Biochemist: The target is an Imm1 family immunity protein from Actinomycetes: MTNTIGVTFDGGLPLPGQKLLPTGHDLLVIATPDDLDQFVAGLIEDYGSHAAYARLLDTPVDEDTGLPPQSLMFAVNRNGKVGSLKYYDEDTIWYAAGDAADDEVSYTIFGNPVPWPPDSEIPLDHVKAAVNHFREHARDRWHGVKWTAWPEEVPI

The starting minibinder is: MNKSQRAMLLIALMMEAARVLGSDDDDERLKRLKKLIEKLEKALEENKGKIPEKDIEQMEKALLFAKQVVAQR

Predicted starting complex, target first:
């Protein structure tokens, strides 16, 4: 069985030259590591430092809340070298901790620049590994990064 | 409603608001946005006193934006 994630970053509109996939009218489908590579490259090229929100397409949402049991926001820096991860489990929000940045860490999503923890930048290879892990094993966070609770001072 | 649930509901609201802005003629998207507005308002009312003030401010700001998107229709 091949798991797939649905990803959105701008309300589900396609990147230039892309169309929405049939099974996720408002979501782009990522089924393979190559799909993720292409998505990340396109995001950097056309949008710069940007986040995207992912959920599993094959996992049902809670009927009362409409919310998935887990989801993942991932972000890429326009420099193509680092990015960030924000994981939503059933109880709280986590981010992957890395080195402190010289400048504020911020990514755009849905047209809005959003601040992230100052130590949230990690190697892009690790961002991609974590997203691929989420596609395969959403209930467990990828152990290749240090997961830390989302800080109270940063907007959720 | 816990911190993670509040964040995901805000994401859903912002996502649908963006979709309505990016779409000319989609009554279903507008209907979904209106339902999310109601859901977030209900969450604020039912969880009064249990949500940190800064999170309430964030939710109210998102609601204001979403309502402005609806009003432009």
């Amino acid at each position: 069985m091949t798991n797939t994630i649905g990803v959105t970053f701008d309300g589900g509109l396609p990147l230039p030259g892309q169309k929405l996939l049939p099974t996720g009218h408002d979501l782009l489908v990522i089924a393979t590591p190559d799909d993720l590579d292409q998505f990340v490259a396109g995001l950097i090229e056309d949008y710069g430092s940007h986040a995207a929100y992912a959920r599993l397409l094959d996992t049902p949402v809670d009927e009362d809340t409409g919310l998935p049991p887990q989801s993942l926001m991932f972000a890429v820096n326009r420099n193509g070298k680092v990015g960030s991860l924000k994981y939503y489990d059933e109880d709280t929000i986590w981010y992957a901790a890395g080195d402190a940045a010289d400048d504020e860490v911020s990514y755009t999503i849905f047209g809005n620049p959003v601040p992230w923890p100052p130590d949230s930048e990690i190697p892009l290879d690790h961002v991609k590994a974590a997203v691929n892990h989420f596609r395969e094993h959403a209930r467990d966070r990828w152990h290749g990064v240090k997961w830390t609770a989302w800080p109270e001072e940063v907007p959720i | 409603m816990n911190k993670s649930q509040r964040a995901m509901l805000l994401i859903a609201l912002m996502m649908e608001a963006a979709r309505v802005l990016g779409s000319d003629d989609d009554d279903e998207r507008l209907k979904r946005l209106k339902k999310l507005i109601e859901k977030l308002e209900k969450a604020l009312e039912e969880n009064k006193g249990k949500i940190p003030e800064k999170d309430i401010e964030q939710m109210e700001k998102a609601l204001l934006f979403a309502k402005q998107v609806v009003a432009q229709r």

All structures and binding outcomes here are computed predictions, not measurements.

The first round changes binder helix 1: Met14 to Phe, Glu16 to Asn and Ala18 to Gln. Met14 and Ala18 graze target Phe110, while Glu16 lies near the target's like-charged Asp26. With only these differences, would binding remain the same?

Structural biologist: No, it is predicted to decrease. Phe14 and Gln18 both meet target Phe110, but binder Gln5 and Met8 lose contact with target Leu67 and Pro68, respectively, which may outweigh the gain.

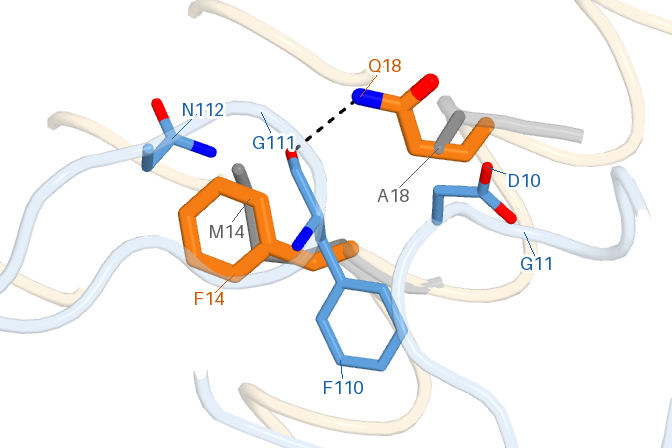
Ala18 to Gln and Met14 to Phe, with old side chains gray, new ones orange, and target residues including Gly11 and Phe110 blue. Throughout, dashed lines are the polar contacts of just the one model drawn; the description keeps to bonds found in a majority of the models.

Biochemist: Next come Lys3 to Ile, Ala7 to Arg and Ala18 to Arg. In helix 1, Lys3 touches target Ile93 and Ile156, bonds to Trp150's backbone and pairs with Glu152; Ala7 rests against target Tyr88 and Ile156. Does this retain, exceed or fall short of the starting binding?

Structural biologist: It falls far short in the prediction. The binder docks differently, and Ile3 has no stable partner. Losing the salt bridge and crowding position 7 are plausible causes.

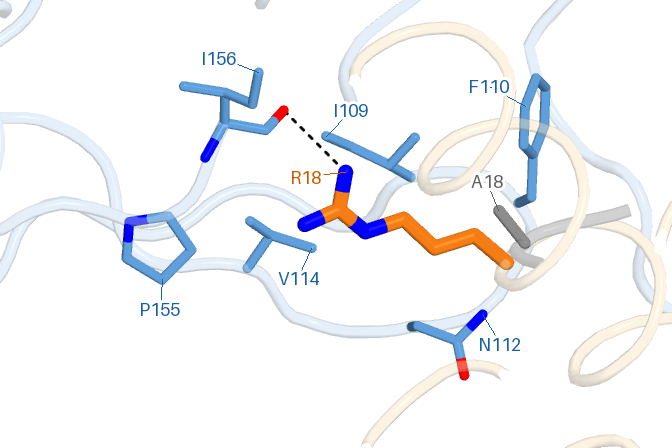
Ala18 to Arg near target Asn112, Val114 and Ile156, with the old binder overlaid on the new pose.

Biochemist: Might Lys3 to Trp, Ala7 to Ile and Lys54 to Glu bind more poorly? Lys54, in helix 3, only brushes target Glu152.

Structural biologist: Yes, much poorer binding is expected. No reliable placement emerges, so contacts cannot explain why.

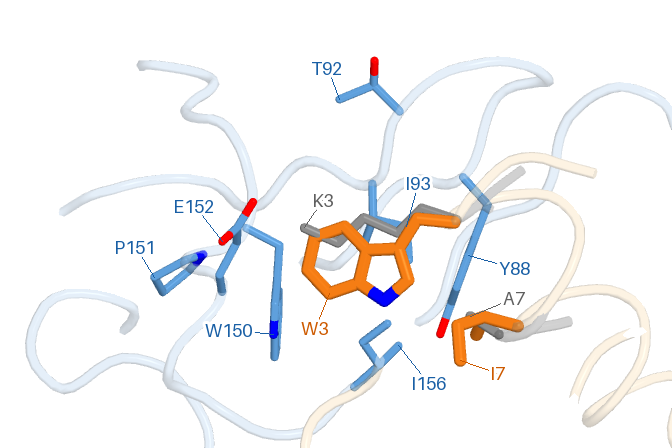
Lys3 to Trp and Ala7 to Ile, with target Tyr88, Trp150 and Glu152.

Biochemist: In helix 1, Met15 contacts target Thr8 and Phe110, while Gly22 has no regular partner. After Met15 to Gly, Ala18 to Gln and Gly22 to Arg, does binding go down?

Structural biologist: No, predicted binding goes up, making this the current lead. Gln18 hydrogen-bonds to the backbone of target Phe110, and Arg22 forms a salt bridge and backbone bond with target Asp10. Gln18 also appeared in a losing variant, so the new charge pair or the room left by Met15 may matter.

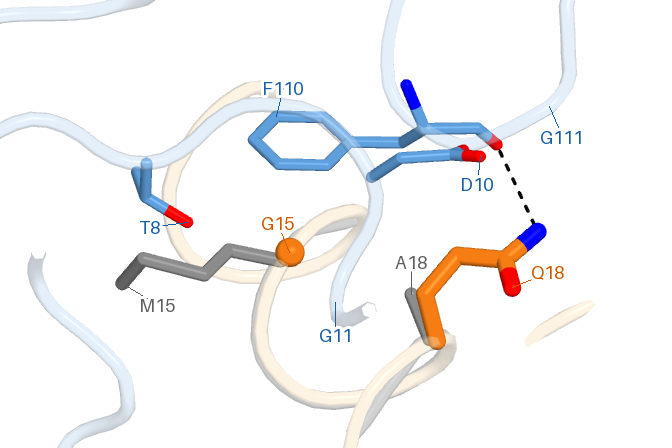
Ala18 to Gln and Met15 to Gly near target Thr8, Asp10 and Phe110.

Biochemist: Is Lys3 to Trp, with Gln18 to Trp and Arg32 to Leu, an upgrade? Lys3 and Gln18 hold target Glu152 and Phe110; Arg32, in helix 2, skims target Gly24.

Structural biologist: No, a large predicted downgrade. Both tryptophans find packing partners, but position 3 loses its salt bridge and hydrogen bond, and several hydrophobic contacts along helix 1 disappear. The bulky rings may keep that helix from seating.

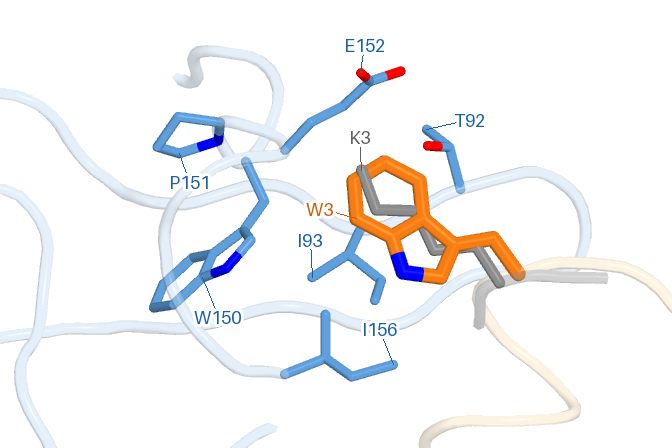
Lys3 to Trp beside target Ile93, Trp150 and Glu152.

Biochemist: Met8, in helix 1, lies against target Leu67, Pro68 and Tyr88; Gln72, in helix 3, has no partner. With Met8 to Gln, Arg32 to Thr and Gln72 to Asn, would binding remain the same?

Structural biologist: Yes, it is predicted to stay about level, so the current lead stands. Gln8 keeps most of the packing and hydrogen-bonds to target Tyr53 and Ser71, perhaps repaying the cost of burying an amide. Thr32 and Asn72 make no lasting contact.

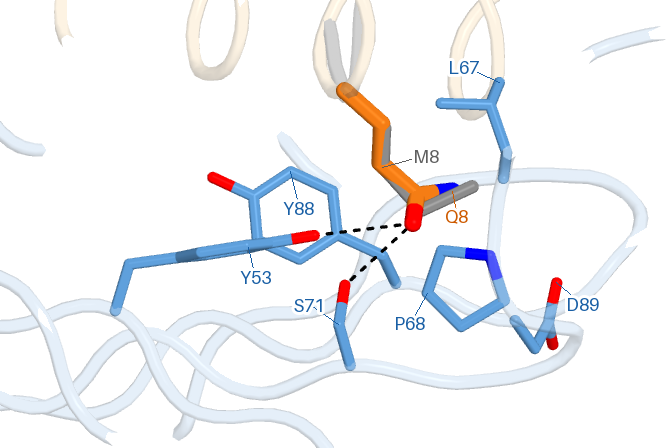
Met8 to Gln among target Tyr53, Leu67, Ser71 and Tyr88.

Biochemist: Take Lys3 to Arg, Gln18 to Asp and Arg32 to Val, at the positions facing target Glu152, Phe110 and Gly24. Does that retain, exceed or fall short of the current lead's binding?

Structural biologist: It roughly retains it in the model and is not adopted. Arg3 bonds to the target backbone at Pro151, Glu152 and Val154, and Asp18 at Gly11. Arginine probably substitutes because it too is a long, positive hydrogen-bond donor.

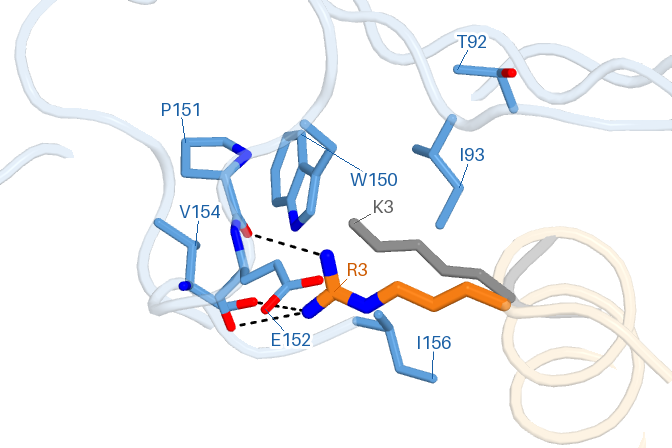
Lys3 to Arg near target Pro151, Glu152 and Val154.

Biochemist: Early in helix 1, Ser4 bonds to the target backbone at Asp89 and Thr92, and Arg6 grazes target Ile156. Lys54 bonds to the backbone of target Glu152 and Glu153. Might Ser4 to His, Arg6 to Val and Lys54 to His weaken binding?

Structural biologist: Yes, far weaker binding is expected. His54 keeps one bond and Val6 remains peripheral, but His4 loses both bonds and binder Asn2 releases the same target loop. A ring may not fit where serine does.

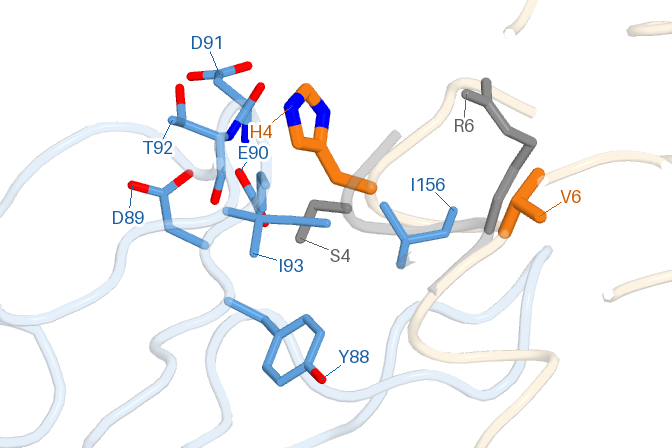
Ser4 to His and Arg6 to Val near target Asp89, Thr92 and Ile156.

Biochemist: Lys39, in helix 2, bonds to the backbone of target Thr65. Does binding drop after Met8 to Val, Lys39 to Ala and Lys54 to Tyr?

Structural biologist: Yes, computed binding drops. Val8 keeps methionine's partners and Tyr54 lies along the target's tail. Lost hydrogen bonds may be responsible, including Lys39's and that from binder Gln58 to target Ile156.

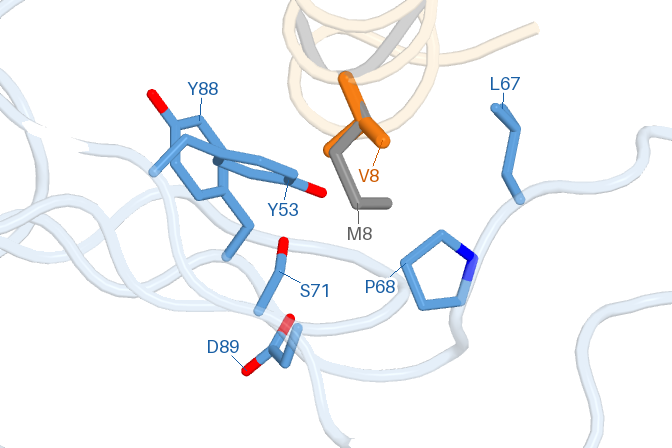
Met8 to Val beside target Leu67, Pro68 and Tyr88.

Biochemist: Is Ser4 to Asp, with Ile11 to Leu and Arg19 to Asn, an upgrade? In helix 1, Ile11 nestles among target Tyr53, Met73, Tyr88 and Phe110, while Arg19 bonds to target Thr8 and touches Asp26.

Structural biologist: No, a severe predicted downgrade, with no trustworthy docking to interpret. Repulsion between Asp4 and the target's acidic loop is only a guess.

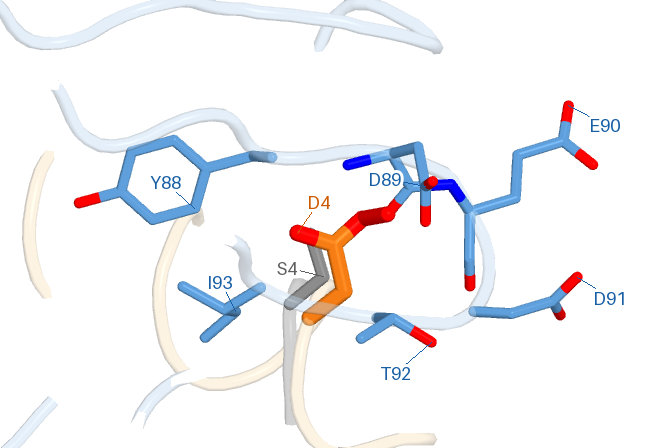
Ser4 to Asp, with target Asp89, Glu90 and Asp91.

Biochemist: If those same positions instead took Ser4 to Ile, Ile11 to Leu and Arg19 to Met, would binding match the current lead?

Structural biologist: No, it is predicted to decrease sharply, and the binder shifts. Ile4 touches the loop without hydrogen bonds, Leu11 loses target Tyr88 and Phe110, and Met19 disengages. Both polar anchoring and side-chain shape may matter.

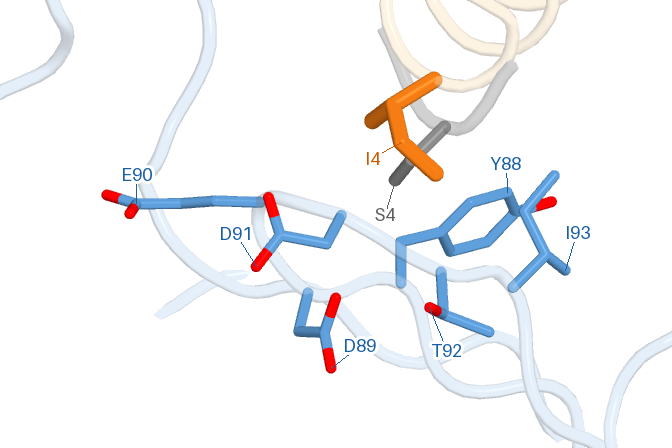
Ser4 to Ile beside target Asp91, Thr92 and Ile93.

Biochemist: Now Asn2 to Ser, Arg19 to Lys and Met59 to Leu. Asn2, in the opening loop, contacts target Glu90 and Asp91; Met59, in helix 3, has no target partner. Is binding retained, exceeded or reduced?

Structural biologist: Predicted binding exceeds the current lead's, so all three mutations carry forward. Ser2 keeps asparagine's contacts, Leu59 stays off the interface, and Lys19 forms a salt bridge with target Asp26 while touching Gly11. That pairing may help, as may new packing by binder Ala7 and Leu9, but no mutation is isolated.

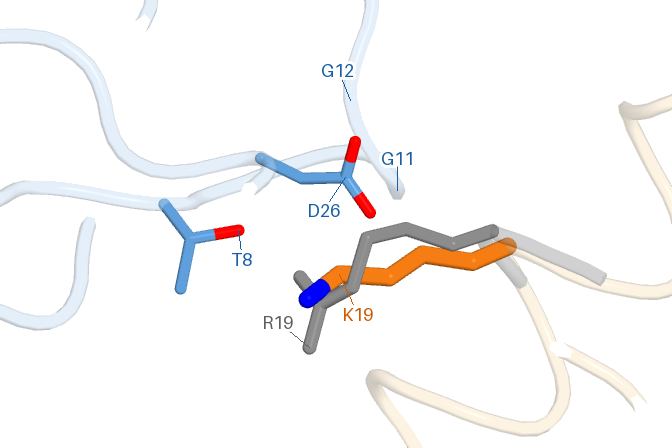
Arg19 to Lys near target Thr8, Gly11 and Asp26.

Biochemist: Might Met8 to Gln, Ala12 to Phe and Glu16 to Asn bind more poorly? Of these helix 1 residues, only Met8 now holds the target, around Leu67.

Structural biologist: Yes, poorer binding is expected, although Gln8 again makes its hydrogen bonds and Phe12 reaches target Tyr53 and Leu67. Since Gln8 was tolerated earlier, crowding by Phe12 or asparagine's weak helix preference seems likelier.

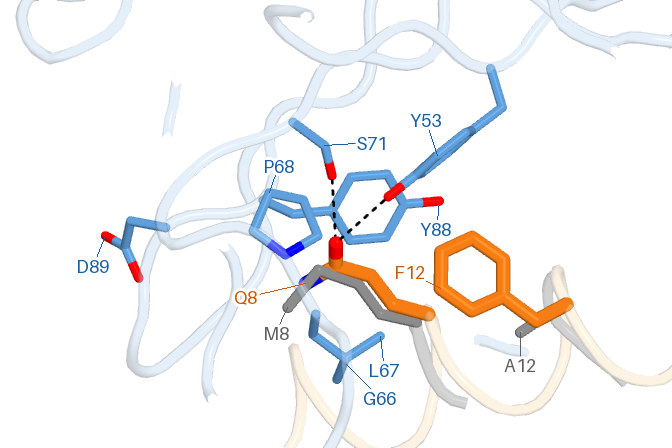
Met8 to Gln and Ala12 to Phe near target Tyr53, Leu67 and Ser71.

Biochemist: Does binding go down after Lys3 to Arg, Met14 to Phe and Glu16 to Asn? Lys3 still pairs with target Glu152, and Met14 skims target Phe110 and Asn112.

Structural biologist: Yes, modelled binding goes down. Arg3 bonds along the target's tail and Phe14 meets target Phe110, but binder Lys39 releases target Thr65. Phe14 and Asn16 also lost together in the first round, casting suspicion on that pair.

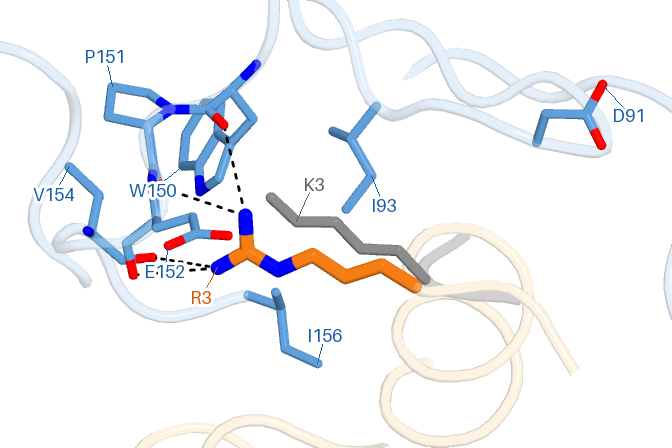
Lys3 to Arg beside target Trp150, Pro151, Glu152 and Val154.

Biochemist: Is combining Met8 to Gln, Ala12 to Phe and Met14 to Phe an upgrade? Only Met8 starts out firmly against the target.

Structural biologist: No, a large predicted downgrade. Gln8 and Phe12 both engage target Tyr53, while Phe14 hardly reaches the target. Binder Lys3, Ser4 and Leu10 lose contacts, suggesting that the added bulk disturbs the helix's fit.

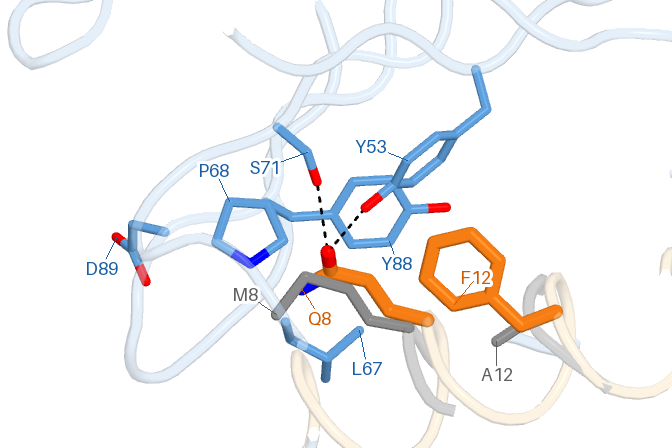
Met8 to Gln and Ala12 to Phe among target Tyr53, Leu67 and Tyr88.

Biochemist: Would binding stay the same with Ala12 to Phe, Met14 to Phe and Lys39 to Leu, replacing the lysine bonded to target Thr65?

Structural biologist: No, it is predicted to decrease. The rings sit much as in the previous round, and Leu39 touches Thr65 without a hydrogen bond. Either the bulk or the missing bond could contribute.

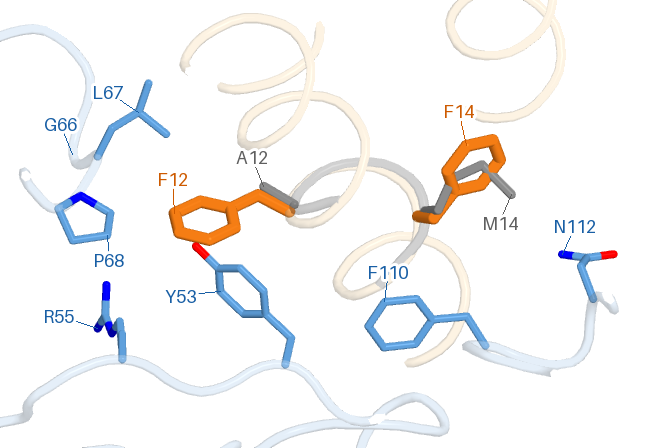
Ala12 to Phe and Met14 to Phe near target Tyr53, Leu67 and Phe110.

Biochemist: Ser4 now bonds to target Asp89 and Glu90, while Lys19 and helix 2's Arg29 pair with target Asp26. Does Ser4 to Arg, with Lys19 to Tyr and Arg29 to Tyr, match, exceed or fall short of the current lead?

Structural biologist: Its predicted binding falls far short. Arg4 finds backbone bonds at target Pro68 and Asp89, but the binder shifts and its Ser2 detaches. Tyr19 meets target His25, and Tyr29 has no partner. Crowding and lost salt bridges are both plausible causes.

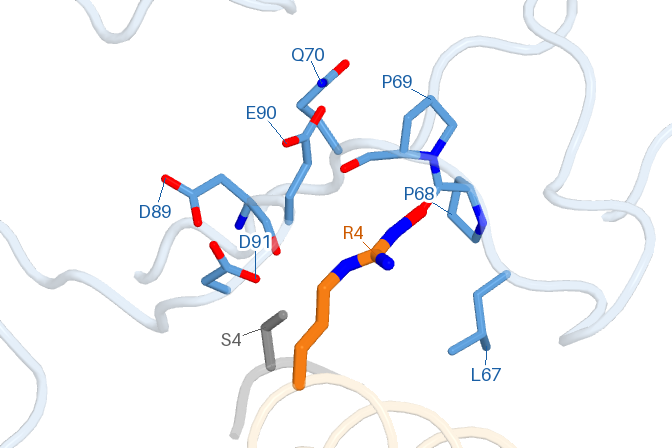
Ser4 to Arg near target Pro68, Asp89 and Glu90.

Biochemist: In helix 1, Gln5 touches target Leu67 and Leu10 touches target Ile156; Arg32 now pairs with target Asp26. Might Gln5 to Asn, Leu10 to Tyr and Arg32 to Glu bind more poorly?

Structural biologist: No, similar binding is expected. Asn5 keeps its contact, Tyr10 only grazes Ile156, and Glu32 loses the salt bridge. Binder Lys19 and Arg29 may suffice for Asp26.

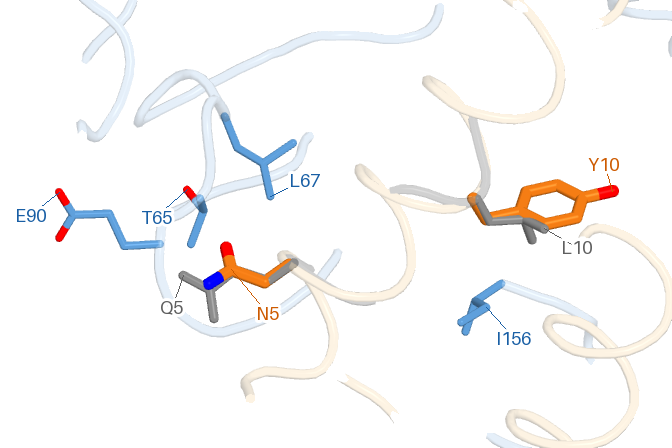
Gln5 to Asn and Leu10 to Tyr near target Leu67 and Ile156.

Biochemist: Which design is best overall?

Structural biologist: The predictions favor the one carrying Asn2 to Ser, Met15 to Gly, Ala18 to Gln, Arg19 to Lys, Gly22 to Arg and Met59 to Leu: MSKSQRAMLLIALMGEAQKVLRSDDDDERLKRLKKLIEKLEKALEENKGKIPEKDIEQLEKALLFAKQVVAQR

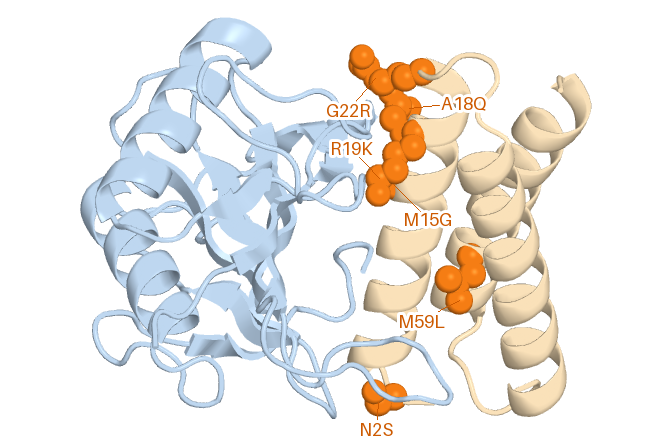
The final complex, with the target pale blue, the binder pale orange and side chains that differ from the start as orange spheres.

Biochemist: What does this target want from a binder?

Structural biologist: The predictions favor a helix with a snug hydrophobic middle and polar ends, though mutations always came in groups, so individual roles are inferred. Binder Ala7, Met8 and Ile11 cover the patch around target Tyr88, with glutamine tolerated at 8.

At one end, they favor a positive hydrogen-bond donor at position 3 for the target's tail around Glu152, and a small serine at 4 for the backbone around target Asp89. At the other, they favor Gly15 with Gln18 beside target Phe110, and positive Lys19 and Arg22 facing target Asp26 and Asp10. Binder Lys39 and Gln58 add backbone bonds from the other helices, while position 32 is permissive.

The predictions disfavor hydrophobic residues at 3, larger or charged ones at 4 and 7, phenylalanine at 12 or 14, and giving up the positive side chains at 19 and 39. Extra packing seems a poor trade when it displaces existing hydrogen bonds.